# A nanobody against a DUF488 domain-containing protein

Target sequence: MVNFKTIGYGGRDSNSLIKALKEMNAEAVIDVRHKPYCGWNRDFCGEVLKDKLAAEGIDYLWISDLGNMSRDINKIKLVNEARGIEKVLSVATQYEYDTVVLLCAEADEKKCHRSYVRDKLAAAVNLPSFHPV

Starting nanobody: QVQLQESGGGSVQAGGSLRLSCVASGSIYTIDLMDWYRQAPGKQRELVAGITESGRTPYGDFVKGRFTISRDNAKNTVYLQMDSLKPEDTAVYYCAAINLDEWDPDGTYWGHGTQVTVSS

Folding the sequences together gives this model.
Amino acid sequence: MVNFKTIGYGGRDSNSLIKALKEMNAEAVIDVRHKPYCGWNRDFCGEVLKDKLAAEGIDYLWISDLGNMSRDINKIKLVNEARGIEKVLSVATQYEYDTVVLLCAEADEKKCHRSYVRDKLAAAVNLPSFHPV
Amino acid sequence: QVQLQESGGGSVQAGGSLRLSCVASGSIYTIDLMDWYRQAPGKQRELVAGITESGRTPYGDFVKGRFTISRDNAKNTVYLQMDSLKPEDTAVYYCAAINLDEWDPDGTYWGHGTQVTVSS
Repeated sequence: MVNFKTIGYGGRDSNSLIKALKEMNAEAVIDVRHKPYCGWNRDFCGEVLKDKLAAEGIDYLWISDLGNMSRDINKIKLVNEARGIEKVLSVATQYEYDTVVLLCAEADEKKCHRSYVRDKLAAAVNLPSFHPV
Repeated sequence: QVQLQESGGGSVQAGGSLRLSCVASGSIYTIDLMDWYRQAPGKQRELVAGITESGRTPYGDFVKGRFTISRDNAKNTVYLQMDSLKPEDTAVYYCAAINLDEWDPDGTYWGHGTQVTVSS
């Protein structure tokens, strides 16, 4: 049964992020940022992060469907929630991931939509009729 | 845009081997995942093998250790080594490249397919 966790890169460098991901037994990182850019550290830009994680045996996937378009954390609005959830569950099933970590920028989980996404994924996995397509 | 070209298909006797190749060109940096699928007449397209950047290689249950997927990143090529072929393996084999951020046309680019025919 796939397990979903969350992480933010705020307050970390790439080495400490990778260390935390290994401690979590991450097999894949799903980037849920609307845009995979980081202006203060290029290591957290998606293409760079993808290569760094692959070198450590961790797959990196950016799924912009799960990006939050809202500036108000009390009003989460994902680009396409249903399609994004379906994509994550499909890849987790097909590539047999046991542990998937959702990534966004904020150090504080309460300031980011990633826990909302995690909870949606966990609920969808527990449905008896789940079929990724 | 991504273009995929399969090669290596053909006719073989049961128990034989074939090696399929898929060369990707175009905007290949947008590809997240590479897979082989197959479709026999009257059947749904089914996963044969996939490969991720970290090297995970899931196989369809029917493969039972007979096929091996691999890639050569320098050549932008994914291979499917098919051993111990059975008549049931007769199908058109398709290479697929998946861009998870692309939602039209479903985020998947398909090659034209290569026919594999296995005689008893």

The site spans the target's strand from Asp59 to Ile63, helical residues including Lys50, Lys87, Val91, Gln94 and Tyr95, and loop residues such as Glu27. Numbering is sequential along each chain, with no antibody scheme, and every replacement is in the binder. All structures and outcomes here are computed, and none has been checked by experiment.

## CDR1 and CDR2

What does Ile31→Phe + Gly50→Ser do, given that Ile31's backbone hydrogen-bonds to target Lys50 and Gly50 grazes target Tyr95? The variant is predicted to bind more weakly than the start. Ser50 bonds to target Gln94 and rests on Tyr95, but Phe31 makes no lasting contact, which may outweigh that gain.

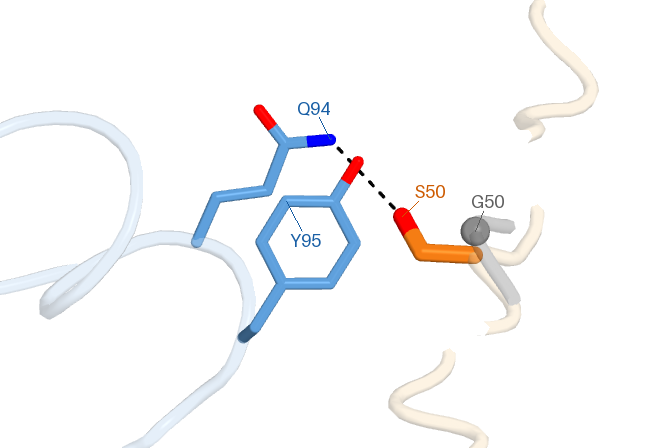
Gly50→Ser beside Gln94 and Tyr95, with the old side chain gray, the new one orange and target residues blue. Here and below, any dashes link polar atoms that lie close in one sampled model; the text counts only contacts that most of the models share.

Thr52 and Ser54 both hydrogen-bond to target Asp59, so how does Thr52→Val + Ser54→Arg fare? Predicted affinity is lower. Val52 keeps only packing contacts, Arg54 hardly reaches the target, and Asp32's salt bridge to target Lys50 disappears. Neighboring backbone groups bond to Asp59, but apparently cannot substitute for the two hydroxyls.

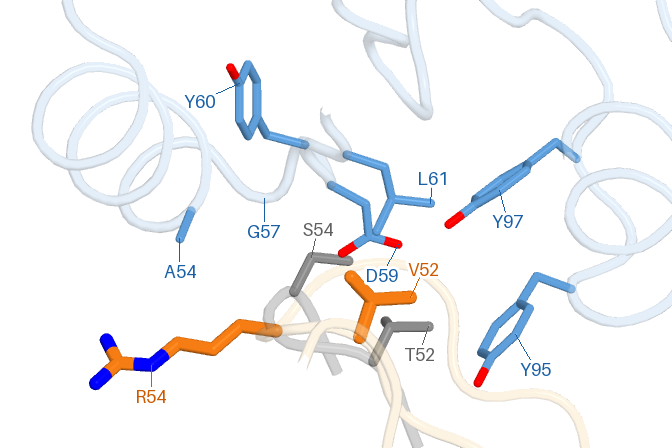
Thr52→Val + Ser54→Arg near target Ala54, Asp59, Leu61 and Tyr95.

What follows from Asp32→Leu + Arg56→His? Asp32 pairs with target Lys50, while Arg56 pairs with target Glu27 and bonds to the backbone of Tyr95 and Glu96. The change is predicted to destabilize the complex. Both new residues still touch the old charged partners, but the salt bridges are gone, a likely cause.

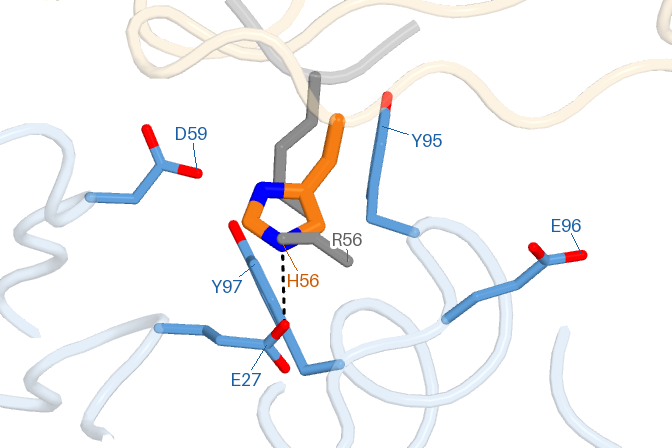
Arg56→His near target Glu27, Glu96 and Tyr97.

## CDR3 and the neighboring loops

How does Arg56→Trp + Leu100→Phe compare? Arg56 holds target Glu27; Leu100 lies against target Leu61 and Val91, its backbone bonded to Lys87. Predicted affinity is far lower, and no reliable binding mode emerges. Lost charge and aromatic bulk are both plausible causes.

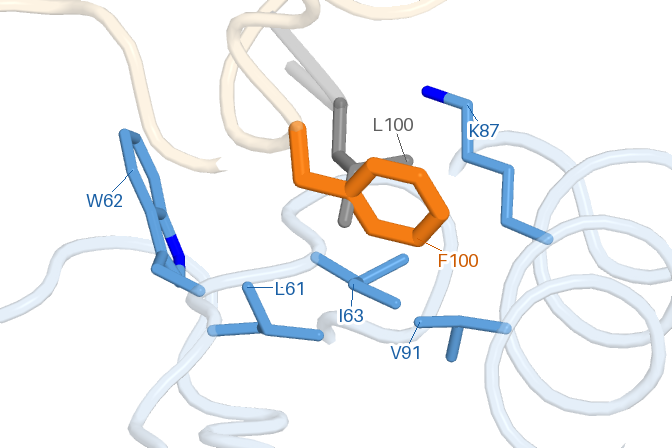
Leu100→Phe among target Leu61, Ile63, Lys87 and Val91.

And Ser54→Gln + Leu100→Lys, which alters a hydroxyl bonded to target Asp59 and the leucine against target Leu61 and Val91? This variant is predicted to bind much more weakly, with its placement uncertain. Glutamine may be too long, and lysine brings charge to a hydrophobic patch.

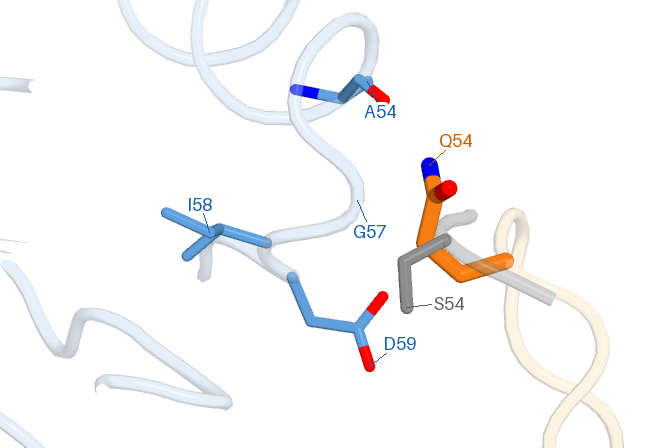
Ser54→Gln beside target Gly57, Ile58 and Asp59.

What about Leu33→Gly + Asp104→Thr, where Leu33 rests on target Tyr95 and Asp104 has no stable partner? The pair is predicted to stabilize the complex and becomes the best design so far. Gly33 only brushes Tyr95, Thr104 has no steady contact, and binder Tyr37 gains a hydrogen bond to target Gln94. Removing bulk may let this face settle, though neither replacement is isolated.

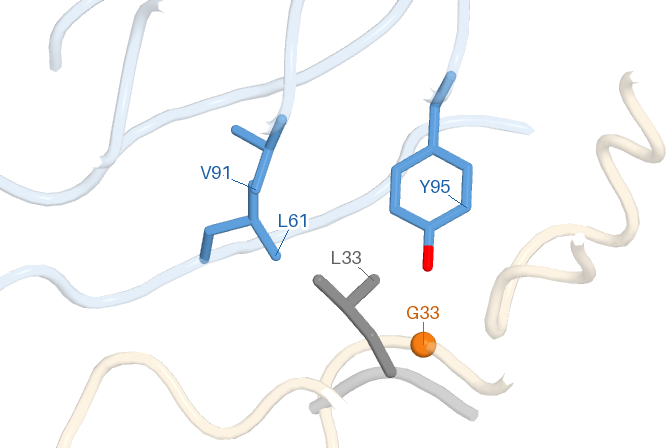
Leu33→Gly near target Leu61, Val91 and Tyr95.

On this new background, what does Arg56→Met + Ile98→Gln do to the residues holding target Glu27 and lying on target Tyr95? It is predicted to destabilize the complex greatly, leaving no dependable pose. Methionine cannot form a salt bridge, and polar glutamine may suit the aromatic ring poorly.

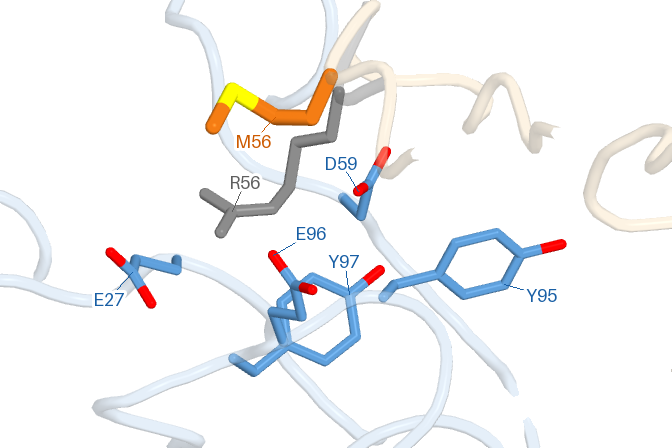
Arg56→Met laid onto the earlier design's pose, near target Glu27, Glu96 and Tyr97.

How does Ile31→Val + Leu100→Tyr fare? Ile31's backbone bonds to target Lys50, and Leu100 now contacts target Leu61, Ile63, Lys87 and Val91. Predicted affinity falls below that of the best design so far. Val31 keeps its bond, whereas Tyr100 reaches Tyr95 but loses Ile63 and Lys87, suggesting that the ring fits less well.

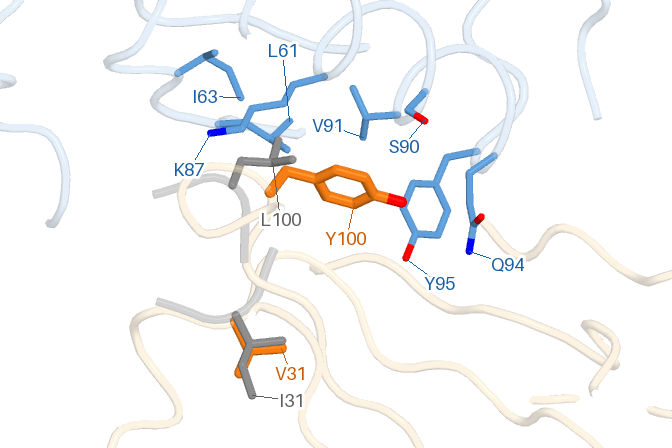
Leu100→Tyr + Ile31→Val, with target Leu61, Ile63, Val91 and Tyr95.

Gly33 skims target Tyr95 and Ile98 presses against it, so what comes of Gly33→Asn + Ile98→Thr? The variant is predicted to bind far more weakly. Asn33 meets the ring, but Thr98 loses contact and Ile31's bond to target Lys50 goes. Asparagine probably compensates poorly for the lost hydrophobic cover.

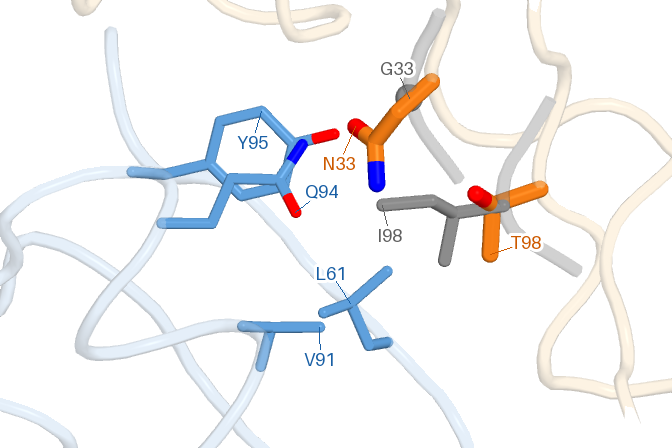
Gly33→Asn + Ile98→Thr near target Val91, Gln94 and Tyr95.

What happens with Trp103→Thr + Gly107→Tyr, when Trp103 now only grazes target Arg83 and Gly107 has no steady contact? Predicted affinity is higher, and both replacements are kept. Tyr107 lies against target Lys87 and bonds to Ser90, while the backbones of Thr103 and Glu102 bond to target Arg83 and Lys87, respectively. Moving the aromatic bulk seems to seat CDR3 better along this helix.

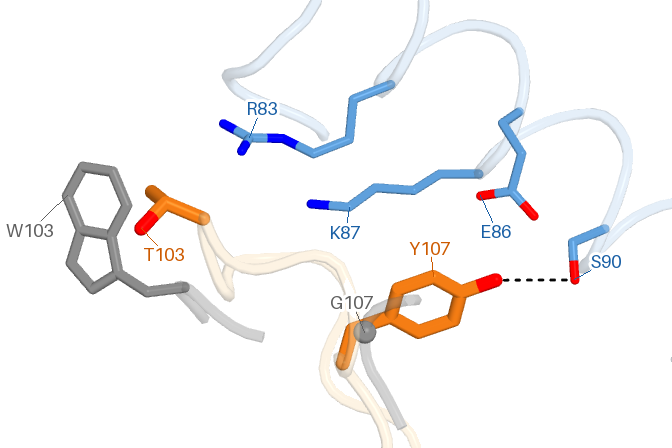
Gly107→Tyr + Trp103→Thr beside target Arg83, Lys87 and Ser90.

## Across the binding face

What is the effect of Asp32→Glu + Asp35→Thr, where Asp32 pairs with target Lys50 and Asp35 hydrogen-bonds to target Gln94 and Tyr95? It is predicted to destabilize the complex severely. Glu32 retains the salt bridge, but Thr35 bonds only to Gln94, and the hydrogen bonds from binder Ile31 and Tyr37 vanish. This polar network probably depends on exact side-chain reach.

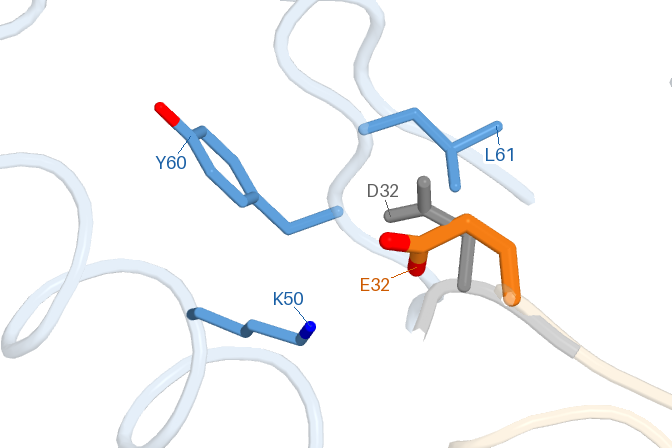
Asp32→Glu beside target Lys50, Tyr60 and Leu61.

Pro58 sits on target Tyr95 and Glu96, and Leu100 fills the patch around target Ile63, so how does Pro58→Leu + Leu100→Tyr compare? Predicted affinity is much lower. Leu58 contacts Gln94 and Tyr95; Tyr100 bonds to Gln94 but again loses Ile63. Binder Tyr37, Ile98 and Tyr107 also lose contacts, suggesting a wider disturbance.

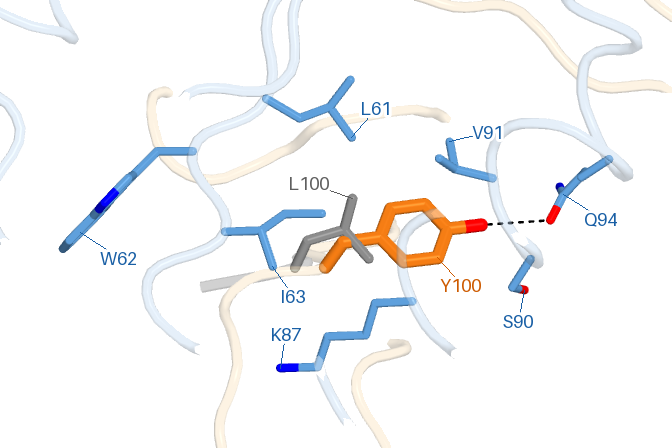
Leu100→Tyr among target Leu61, Ile63, Val91 and Gln94.

What does Ser54→Gln + Arg56→Ser do to the residues that engage target Asp59 and Glu27? The variant is predicted to bind much more weakly and has no trustworthy placement. Disturbing both acid contacts at once may unseat CDR2.

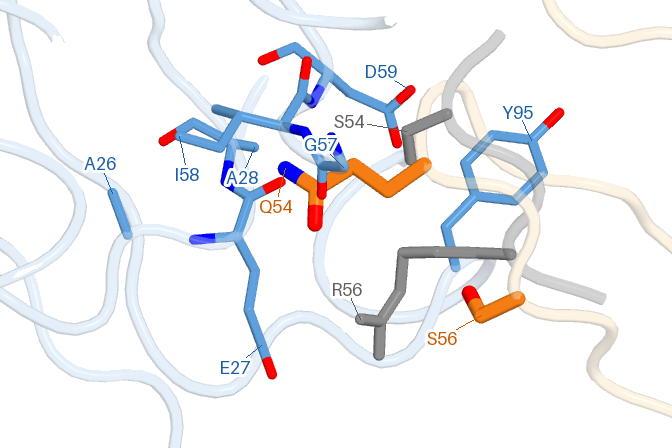
Ser54→Gln + Arg56→Ser laid onto the earlier design's pose, near target Glu27 and Asp59.

What about Asp101→Ser + Glu102→Leu, with Asp101 against target Trp62 and Glu102's backbone bonded to target Lys87? This variant is predicted to bind more tightly and becomes the best design so far. Ser101 adds backbone hydrogen bonds to Trp62 and Ser64, and Leu102 keeps the Lys87 bond, although Tyr107's bond to target Ser90 lapses. Shedding two charges may help the loop approach the strand.

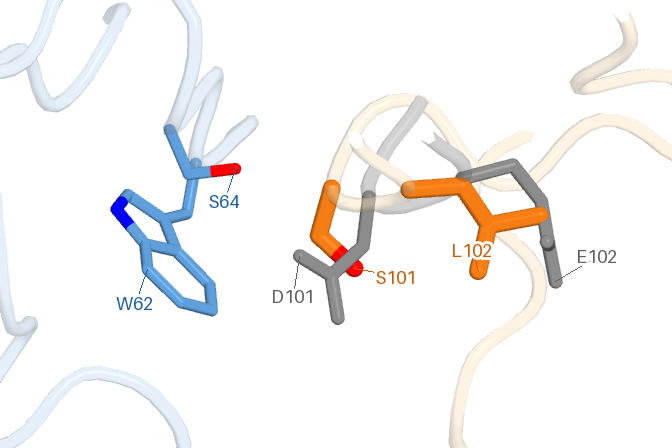
Asp101→Ser + Glu102→Leu beside target Trp62 and Ser64.

How does Ser54→Met + Thr104→Tyr fare, given that Ser54 bonds to target Asp59 and Thr104 just brushes target Arg83? It is predicted to destabilize the complex greatly. Met54 keeps the backbone bond but loses the side-chain one, Tyr104 adds no contact, and Asp32's salt bridge to target Lys50 breaks. The missing hydroxyl is a likely contributor.

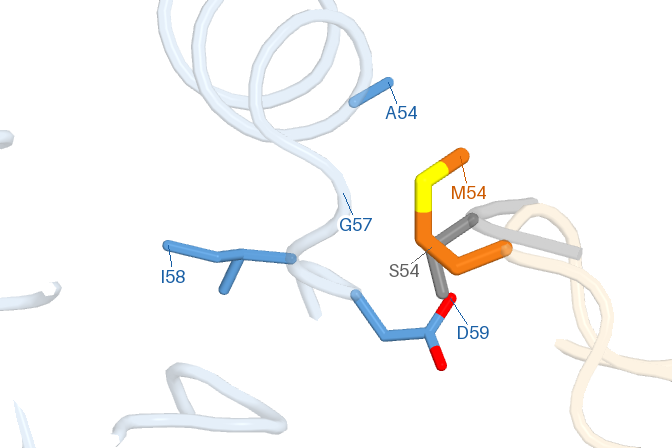
Ser54→Met against target Ala54, Gly57, Ile58 and Asp59.

## The whole interface

The best design overall carries Leu33→Gly + Asp101→Ser + Glu102→Leu + Trp103→Thr + Asp104→Thr + Gly107→Tyr. It is predicted to bind far more tightly than the start, with a confidently modelled interface.

Its sequence: QVQLQESGGGSVQAGGSLRLSCVASGSIYTIDGMDWYRQAPGKQRELVAGITESGRTPYGDFVKGRFTISRDNAKNTVYLQMDSLKPEDTAVYYCAAINLSLTTPDYTYWGHGTQVTVSS

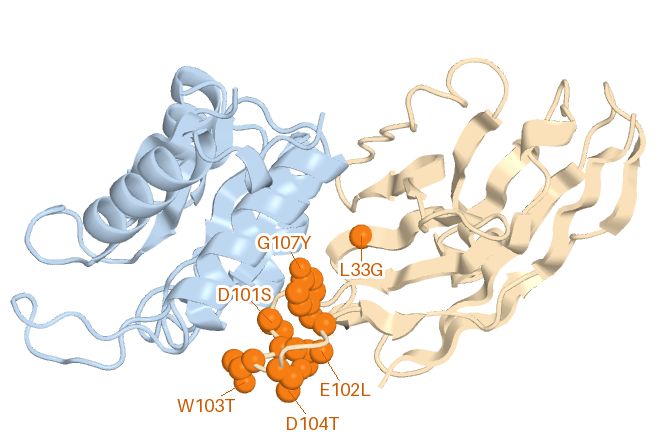
The final complex, with the target pale blue, the binder pale orange and side chains that differ from the start as orange spheres.

Because replacements came in pairs, individual roles are inferred. The predictions favor small hydroxyl side chains at binder positions 52 and 54 for target Asp59, arginine at 56 for target Glu27, and aspartates at 32 and 35 for target Lys50 and the Gln94/Tyr95 pair. They favor aliphatic Ile98 and Leu100 on the hydrophobic surface of target Leu61, Ile63, Val91 and Tyr95, with glycine leaving room at 33. In CDR3, they favor uncharged residues at 101–104, backbone bonds to the target's strand and helix, and Tyr107 against target Lys87. They disfavor long side chains at 54, loss of arginine at 56, polar residues at 98, and rings or lysine at 100.